# Varying a minibinder against a DUF3284 protein

A phenylalanine on one strand of the target, a DUF3284 domain-containing protein from Lapidilactobacillus, offers a broad, nonpolar ring for a binder to rest on. The surrounding site combines aromatic strands with helices bearing both hydrophobic and charged side chains.

The target sequence: MKIQQKLNIPTNFFYRKIVDSVLYDIRTQTGDTISEEQLEGYSYIKQFTKTTSARITITKLVPNEAYYYTTHSNQSDFDVKYEMKSLGNHQTEVIYQENTQSQGGFIRQMNDVLVGSILGFVRRRNFKKMLLQIEQSY

The starting minibinder, 89 residues long: MFQVIAMLNVRPLMDPLIYVADKIFETLEEVREFLKDLVQHLFGEPGEEEVYRGDNFTGIVFYSKDGKDYLIAEIYPRTEEEAAELLAQ

Backbone model:
Amino acid sequence: MKIQQKLNIPTNFFYRKIVDSVLYDIRTQTGDTISEEQLEGYSYIKQFTKTTSARITITKLVPNEAYYYTTHSNQSDFDVKYEMKSLGNHQTEVIYQENTQSQGGFIRQMNDVLVGSILGFVRRRNFKKMLLQIEQSY
Amino acid sequence: MFQVIAMLNVRPLMDPLIYVADKIFETLEEVREFLKDLVQHLFGEPGEEEVYRGDNFTGIVFYSKDGKDYLIAEIYPRTEEEAAELLAQ
């Protein structure tokens, strides 16, 4: 999935929202209070249910430019890239990319047409809505 | 028989979609109880729901109270033979 969205906020505001969210998540999941400078290369386990967890690894963090991470679970692997670019006049272009490898691909293959359409629509709409909420928080 | 696939999106800014269930049930009542319990465990207080009906499945999106997190549940009718093949994997 790839999403490109213009937001009427400064790029440092968007970048700060990412970093604050990541540091909060690490603290709540692990108890660790780490600094922004320790984020690149940091890896932690996030538990979603009693039986479902994923390892999150922050693979790149460049202030006001890039935030990349991977997730690894029994069900799927994700490679996620946020890129941000100032457009001037307190405007930012956000580019979101994700690449997915399903480890339980049989079920996905049987339902690719319908599931992909509904799942893709809901995910795109909800991700854009989240970006607009960040914009409105400025 | 019914196959339920559930996928969670928590803090969309940080987390992509996570598969949290792929289970087979005999009845829709069992499906409803499973999803009710799962949503309660994940979100505590439930929020809004959106229902999508396809030709051979139902999709339900369950939201957290603040609407920021969501669970997509996909419910597929399955024959006993189809269910047996899925369970053998």
């Amino acid at each position: 999935m790839k999403i490109q969205q213009k937001l009427n906020i400064p790029t440092n505001f968007f970048y700060r929202k990412i970093v604050d969210s990541v540091l909060y998540d690490i603290r709540t999941q692990t108890g660790d209070t780490i600094s922004e400078e320790q984020l690149e290369g940091y890896s932690y386990i996030k538990q979603f249910t009693k039986t479902t967890s994923a390892r999150i690894t922050i693979t790149k963090l460049v202030p006001n430019e890039a935030y990349y991470y991977t997730t690894h679970s029994n069900q799927s692997d994700f490679d996620v890239k946020y890129e941000m670019k100032s457009l001037g006049n307190h405007q930012t272009e956000v580019i979101y990319q994700e690449n997915t490898q399903s480890q339980g691909g049989f079920i996905r293959q049987m339902n690719d047409v319908l599931v992909g359409s509904i799942l893709g629509f809901v995910r795109r709409r909800n991700f854009k809505k989240m970006l607009l909420q960040i914009e409105q928080s400025y | 028989m019914f196959q339920v696939i559930a996928m969670l999106n928590v803090r969309p800014l940080m987390d992509p979609l996570i598969y949290v269930a792929d289970k087979i049930f005999e009845t829709l009542e069992e499906v409803r109880e499973f999803l009710k319990d799962l949503v309660q465990h994940l979100f505590g207080e439930p929020g809004e729901e959106e229902v999508y009906r396809g030709d051979n499945f139902t999709g339900i999106v369950f939201y957290s109270k603040d609407g920021k997190d969501y669970l997509i549940a996909e419910i597929y009718p399955r024959t006993e033979e189809e269910a047996a093949e899925l369970l053998a994997q």

All structures and changes in binding here come from a computational model's assessment of predicted interfaces, and none is measured. Each round mutates the best design so far, called the baseline, and its mutations carry forward only if the variant becomes the new baseline.

1. What does p.Glu50Lys/p.Asn56Thr/p.Tyr63Arg do? Binder Glu50 forms a salt bridge with target Arg125, Tyr63 hydrogen-bonds to target Arg125 and Asn126, and Asn56 has no steady partner. The combination is predicted to be strongly deleterious, and the binder can no longer be placed reliably. New positive charges facing an arginine probably cause repulsion, though no mutation is tested alone.

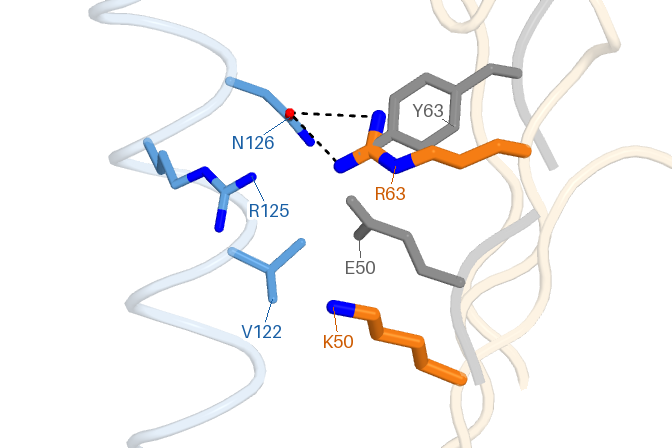
Binder p.Tyr63Arg and p.Glu50Lys near target Val122, Arg125 and Asn126, with old side chains gray, new ones orange and target residues blue. The close-ups each come from a single predicted structure, whose polar contacts are dashed; a bond that most other predictions lack is treated as absent in the text.

2. How does p.Asp15Tyr/p.Pro16Met/p.Tyr19Gln fare? In the binder's loop, Asp15 pairs with target Lys46 but sits near the like-charged Asp25, while Pro16 lies against target Tyr69, Thr71, Phe78 and Val80. Binder Tyr19 touches target Gln75. The predicted effect is neutral. Tyr15 reaches target Tyr96, Arg123 and Phe127, Met16 meets target Phe48 and Thr71, and Gln19 makes only glancing contact, so gains and losses may cancel.

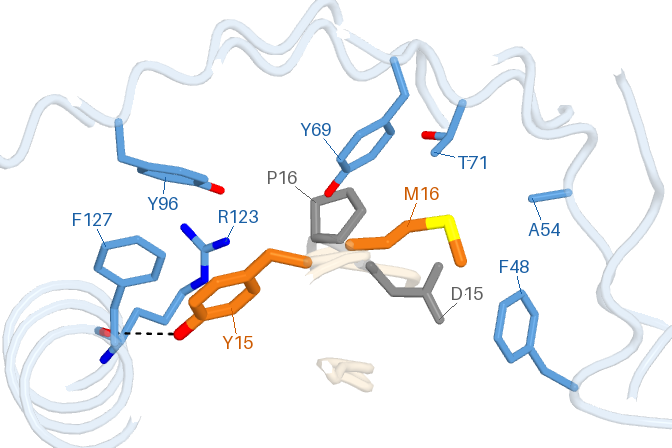
Binder p.Asp15Tyr and p.Pro16Met among target Phe48, Tyr69, Tyr96, Arg123 and Phe127.

3. What follows from p.Ile5Leu/p.Tyr70Leu/p.Gln89Leu? Of these binder residues, only Tyr70 has a steady contact, with target Asn126. This set is predicted to be strongly deleterious. Leu70 keeps that contact, Leu5 adds target Asn111, and Leu89 stays free, so the contacts do not explain the drop.

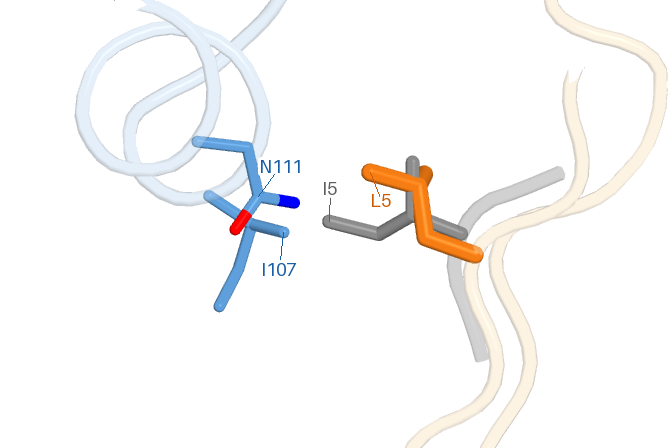
Binder p.Ile5Leu beside target Ile107 and Asn111.

4. Does p.Leu13Met matter? Leu13, in the binder's loop, nestles against target Ile18, Tyr82, Met130 and Ile134. The swap is predicted to be neutral. Methionine keeps all but Ile134, and its backbone hydrogen bond moves from target Tyr82 to Tyr69. One hydrophobic side chain apparently stands in for the other.

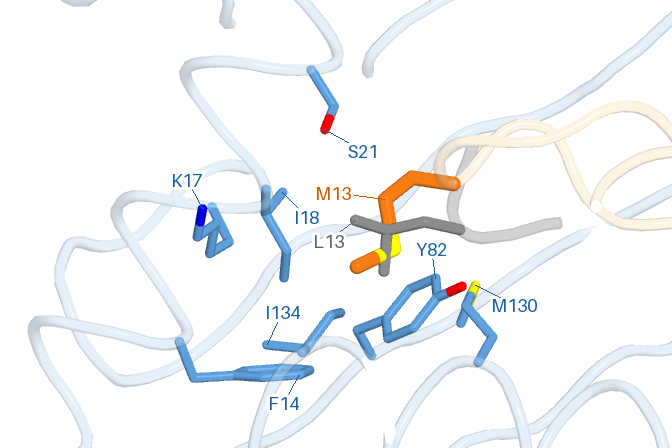
Binder p.Leu13Met among target Ile18, Tyr82, Met130 and Ile134.

5. What about p.Asp15Gly, which removes the binder carboxylate lying near target Lys46 and Asp25? It is predicted to be strongly beneficial and becomes the baseline. The binder shifts, the Gly15 backbone hydrogen-bonds to target Arg123, and binder Leu13 gains target Ile56, Tyr69 and Thr71. Relief of charge repulsion may help, but round 2 also removes the charge without a net gain. Glycine's small size and flexibility may be what lets the loop reseat.

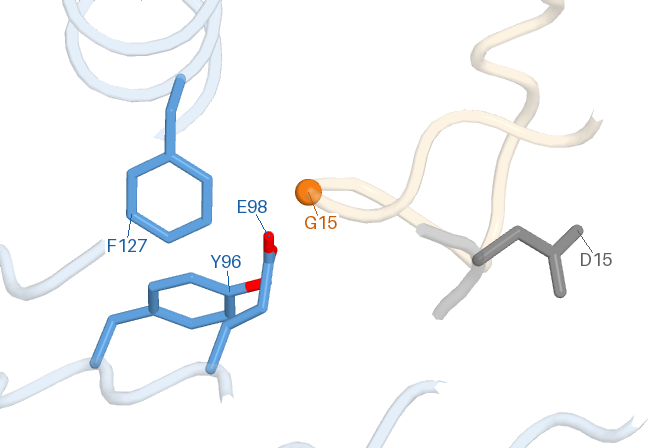
Binder p.Asp15Gly near target Tyr96, Glu98 and Phe127, with the old binder laid onto the new pose.

6. How does the loop take p.Pro12His? Binder Pro12 rests on Ser21, Val22 and Asp25 of a target helix. The mutation is predicted to be deleterious. Histidine retains only Asp25, the binder moves, and its Leu13 loses target Ile56 and Thr71. In this version of the loop, proline's rigidity may help position its neighbors.

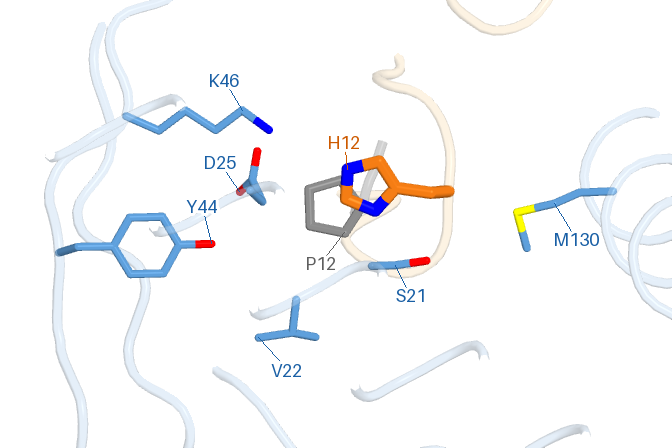
Binder p.Pro12His beside target Ser21, Val22 and Asp25.

7. What happens with p.Val10Asp/p.Pro12His/p.Gly59Ile? Binder Val10 touches target Phe48, Pro12 sits as before, and Gly59, on a binder strand, has no steady contact. Together they are predicted to be beneficial, and all three enter the baseline. Asp10 forms a salt bridge with target Lys46, despite nearby Asp25, and His12 meets target Ser21, Tyr24 and Asp25. Ile59 covers target Val115, Ile118 and Leu119. Since histidine alone fares poorly, the salt bridge or the added hydrophobic packing probably supplies the gain, but their shares cannot be separated.

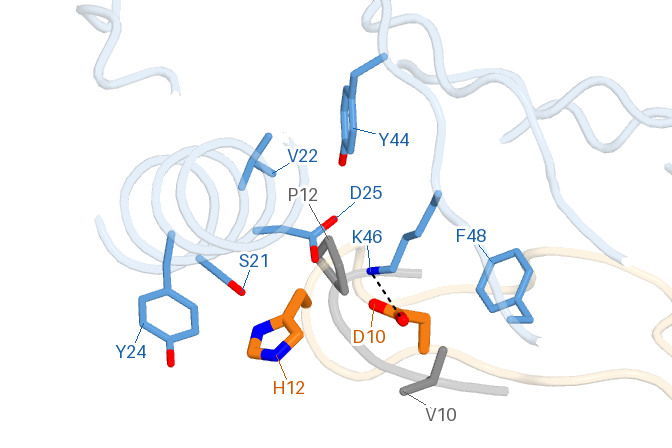
Binder p.Pro12His and p.Val10Asp near target Ser21, Tyr24, Asp25, Lys46 and Phe48.

8. Where does p.Tyr19Pro lead? Tyr19, on the binder's second strand, contacts target Ser76, Phe78 and Phe106. Proline is predicted to be beneficial and joins the baseline. It keeps only Phe78, but binder Pro16 gains target Tyr69, and the His12 side chain now hydrogen-bonds to target Ser21. A stiffer backbone may settle the preceding loop.

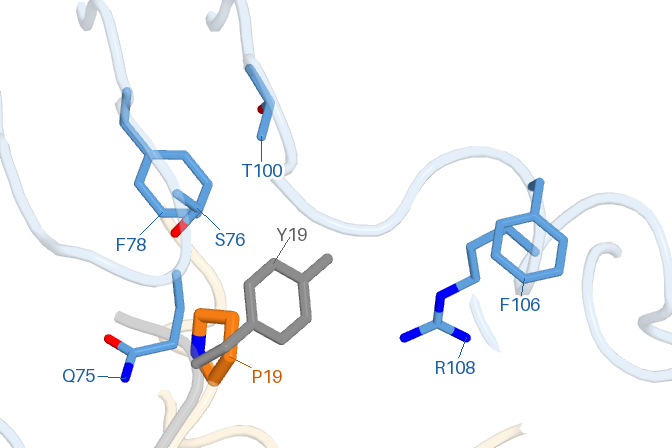
Binder p.Tyr19Pro near target Ser76, Phe78 and Phe106.

9. What comes of p.Met7Tyr, where binder Met7 only grazes target Arg108 and Leu119? The prediction is neutral. Tyrosine finds target Phe106 while binder Glu74 loses target Leu119, plausibly an even trade.

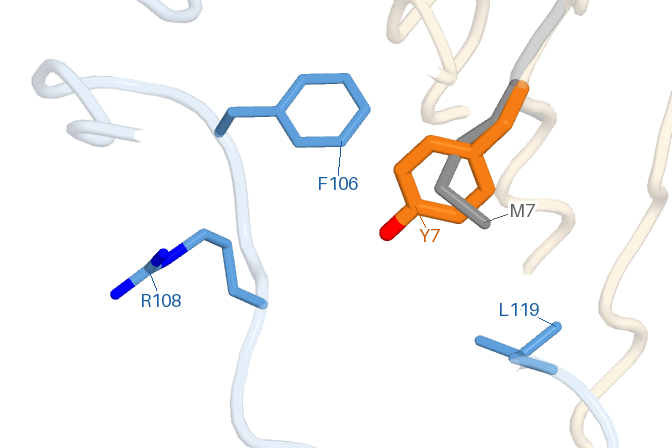
Binder p.Met7Tyr with target Phe106, Arg108 and Leu119.

10. Does p.Leu42Ile make a difference? Leu42, on a binder helix, brushes target Phe48 and Thr49. This change is predicted to be neutral. Isoleucine settles against Thr49 and binder His41 reaches target Lys50, contacts perhaps too peripheral to matter.

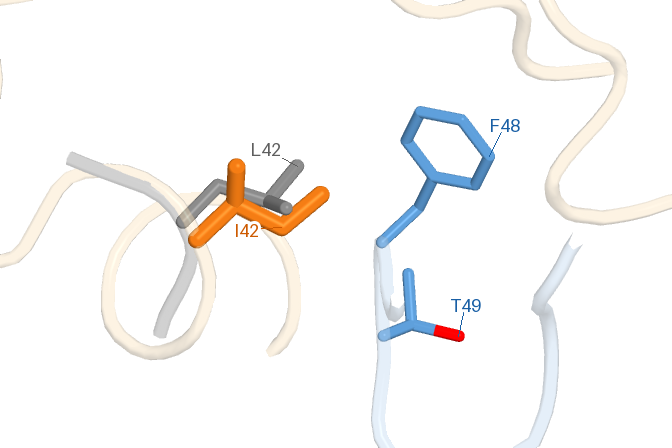
Binder p.Leu42Ile beside target Phe48 and Thr49.

11. How does p.His12Arg/p.Leu17Phe/p.Tyr63Phe compare? Binder His12 hydrogen-bonds to target Ser21, Leu17 leans on target Arg123, and Tyr63 bonds to target Arg125 and Asn126. The trio is predicted to be deleterious. Arg12 holds Ser21 through its backbone alone, Phe17 stays on Arg123, and Phe63 touches Asn126 without hydrogen bonding. The missing hydroxyl may contribute, as may binder Leu13 parting from target Lys46 and Phe48.

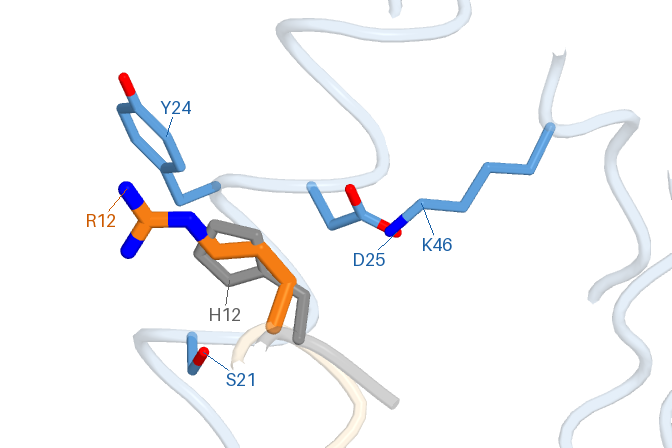
Binder p.His12Arg near target Ser21, Tyr24, Asp25 and Lys46.

12. What is the effect of p.His12Lys/p.Pro16Ile/p.Val61Gln? Binder His12 bonds to target Ser21, Pro16 fits against target Tyr69, Phe78 and Val80, and Val61 meets target Val122. A strongly deleterious effect is predicted. Lys12 bonds to Ser21 only by its backbone, Ile16 exchanges Phe78 for target Thr71, and Gln61 leaves Val122 to hydrogen-bond with target Asn126. Lost hydrophobic fit is a plausible cause, though no single mutation can be blamed.

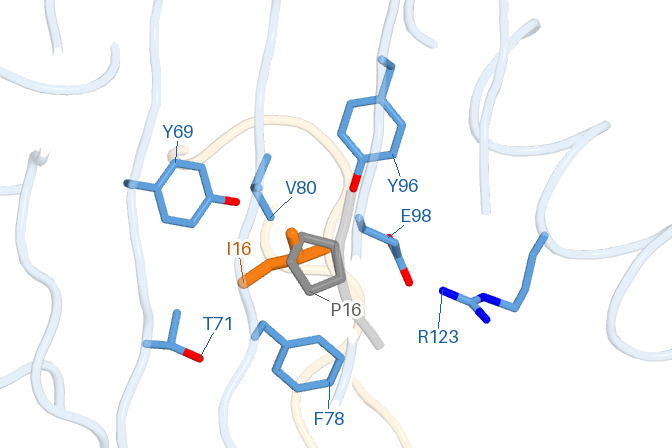
Binder p.Pro16Ile among target Tyr69, Thr71, Phe78 and Val80.

13. What does p.Met7Glu/p.Val20Phe/p.Tyr52Glu bring? Binder Met7 makes faint contact, Val20 touches target Thr49 and Thr52, and Tyr52 lies over target Ile118 and Val122. The set is predicted to be deleterious. Glu7 forms salt bridges with target Arg108 and Arg123, but Phe20 loses Thr52 and Glu52 loses Val122. Charge pairs compete with water and may not repay the lost packing.

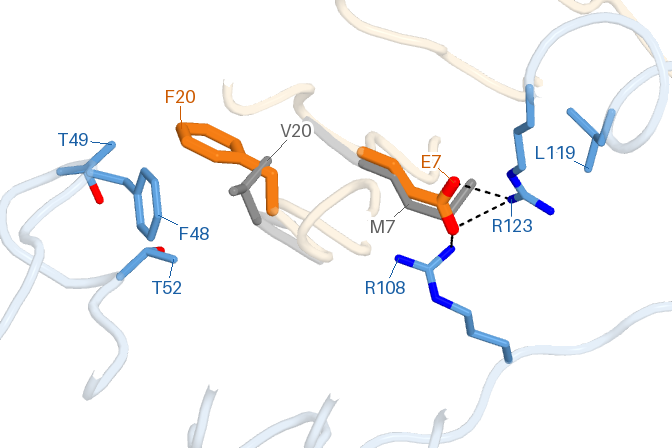
Binder p.Val20Phe and p.Met7Glu with target Thr49, Thr52, Arg108 and Arg123.

14. And p.Leu17Trp, which enlarges the binder residue lying against target Arg123? It is predicted to be deleterious. Tryptophan keeps Arg123 and adds target Phe78, but binder Asp10 loses its packing against target Lys46 and Phe48. The bulky ring probably displaces other parts of the loop.

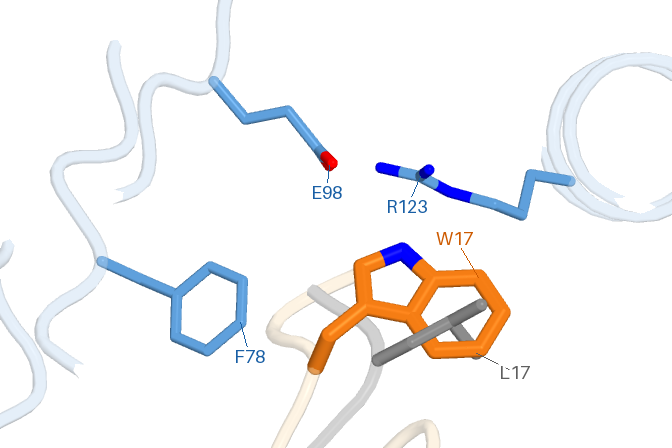
Binder p.Leu17Trp near target Phe78, Glu98 and Arg123.

15. What does p.His12Ala change? Binder His12 hydrogen-bonds to target Ser21 and touches Tyr24 and Asp25 on the same helix. Trimming it is predicted to be neutral. Alanine still touches Asp25 and bonds to Ser21 through its backbone, suggesting that the histidine ring is dispensable.

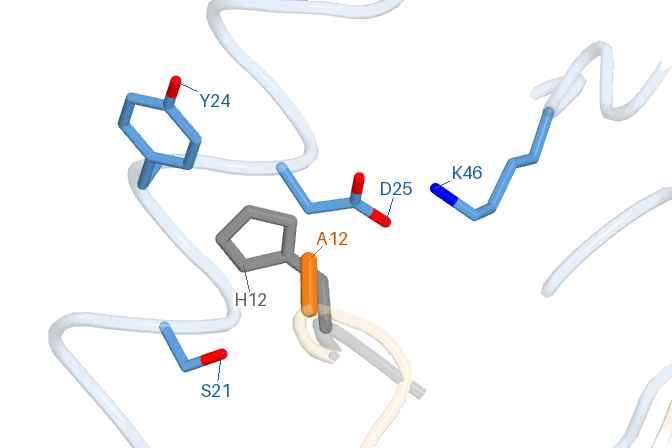
Binder p.His12Ala beside target Ser21, Tyr24 and Asp25.

16. How does p.Ile59Lys/p.Tyr63Glu/p.Leu86Phe turn out? Binder Ile59 covers target Val115, Ile118 and Leu119, Tyr63 bonds to target Arg125 and Asn126, and Leu86 skims target Ile107. The predicted result is deleterious. Lys59 retains only Ile118, Glu63 pairs with target Lys129 instead, and Phe86 finds no steady partner. A charge on the hydrophobic patch and the lost hydrogen bonds may both contribute.

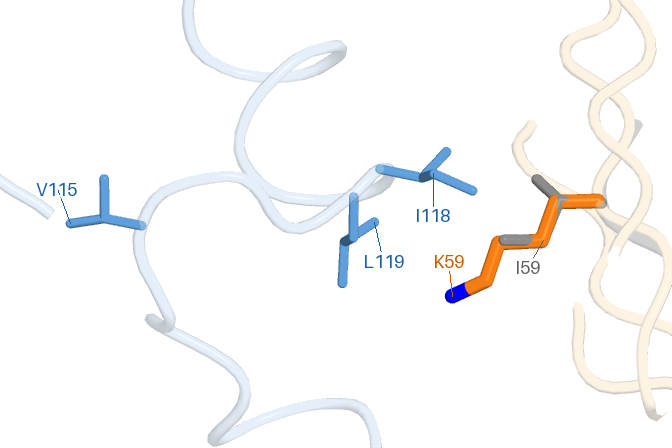
Binder p.Ile59Lys against target Val115, Ile118 and Leu119.

17. What results from p.Glu74Asp? Binder Glu74 forms a salt bridge with target Arg108 and touches target Leu119. Shortening it is predicted to be neutral. Aspartate hydrogen-bonds to target Gln109 instead, so the salt bridge seems replaceable.

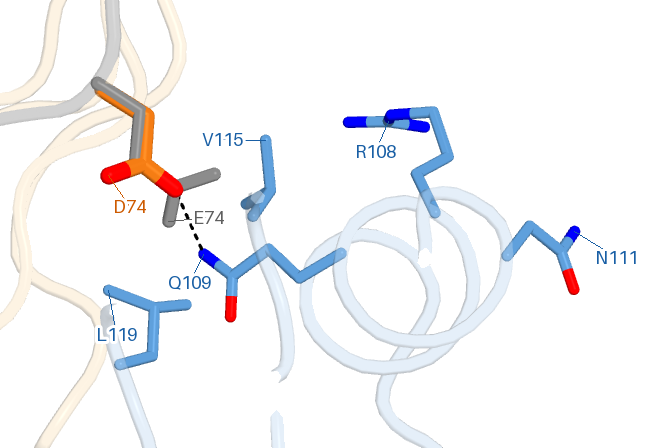
Binder p.Glu74Asp near target Arg108, Gln109 and Leu119.

The best design overall is the baseline from round 8, carrying p.Val10Asp/p.Pro12His/p.Asp15Gly/p.Tyr19Pro/p.Gly59Ile. Its interface is modelled with confidence, and its predicted binding is far better than that of the start.

Its sequence: MFQVIAMLNDRHLMGPLIPVADKIFETLEEVREFLKDLVQHLFGEPGEEEVYRGDNFTIIVFYSKDGKDYLIAEIYPRTEEEAAELLAQ

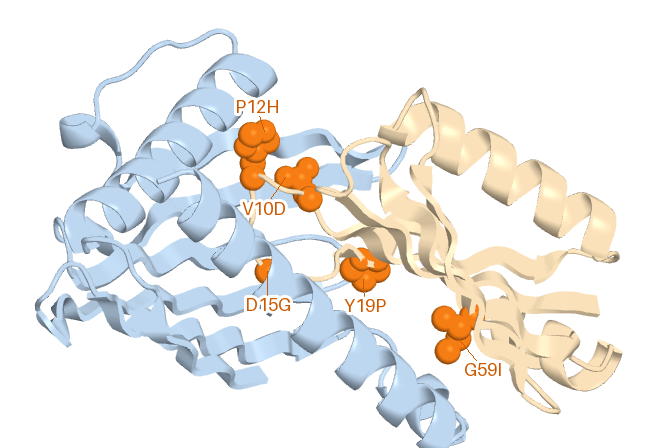
The final complex, with the target pale blue, the binder pale orange and side chains that differ from the start as orange spheres.

The predictions favor a binder whose loop fits closely against the target's aromatic strands. Hydrophobic binder residues Leu8, Leu13, Met14, Pro16 and Ile18 together cover target Phe48, Tyr69, Phe78 and Tyr82. Glycine at binder position 15 and proline at 19 have the clearest support, since each helps on its own, apparently by shaping the loop. An acid at binder position 10 complements target Lys46, while position 12 accepts histidine or alanine in the final loop.

The predictions also favor nonpolar or aromatic side chains at binder positions 52, 57, 59, 61 and 72, facing the target helix that carries Val115, Ile118, Leu119 and Val122. Beside that patch, binder Glu50 and Tyr63 supply a negative charge and a hydroxyl for target Arg125 and Asn126.

They disfavor tryptophan at binder position 17 and, on the evidence of combined mutations only, positive charges facing target Arg125, removal of binder Tyr63, and charged or strongly polar replacements at binder positions 52, 59 and 61. A new contact is expected to be worth little if it loosens the loop or uncovers the hydrophobic helix.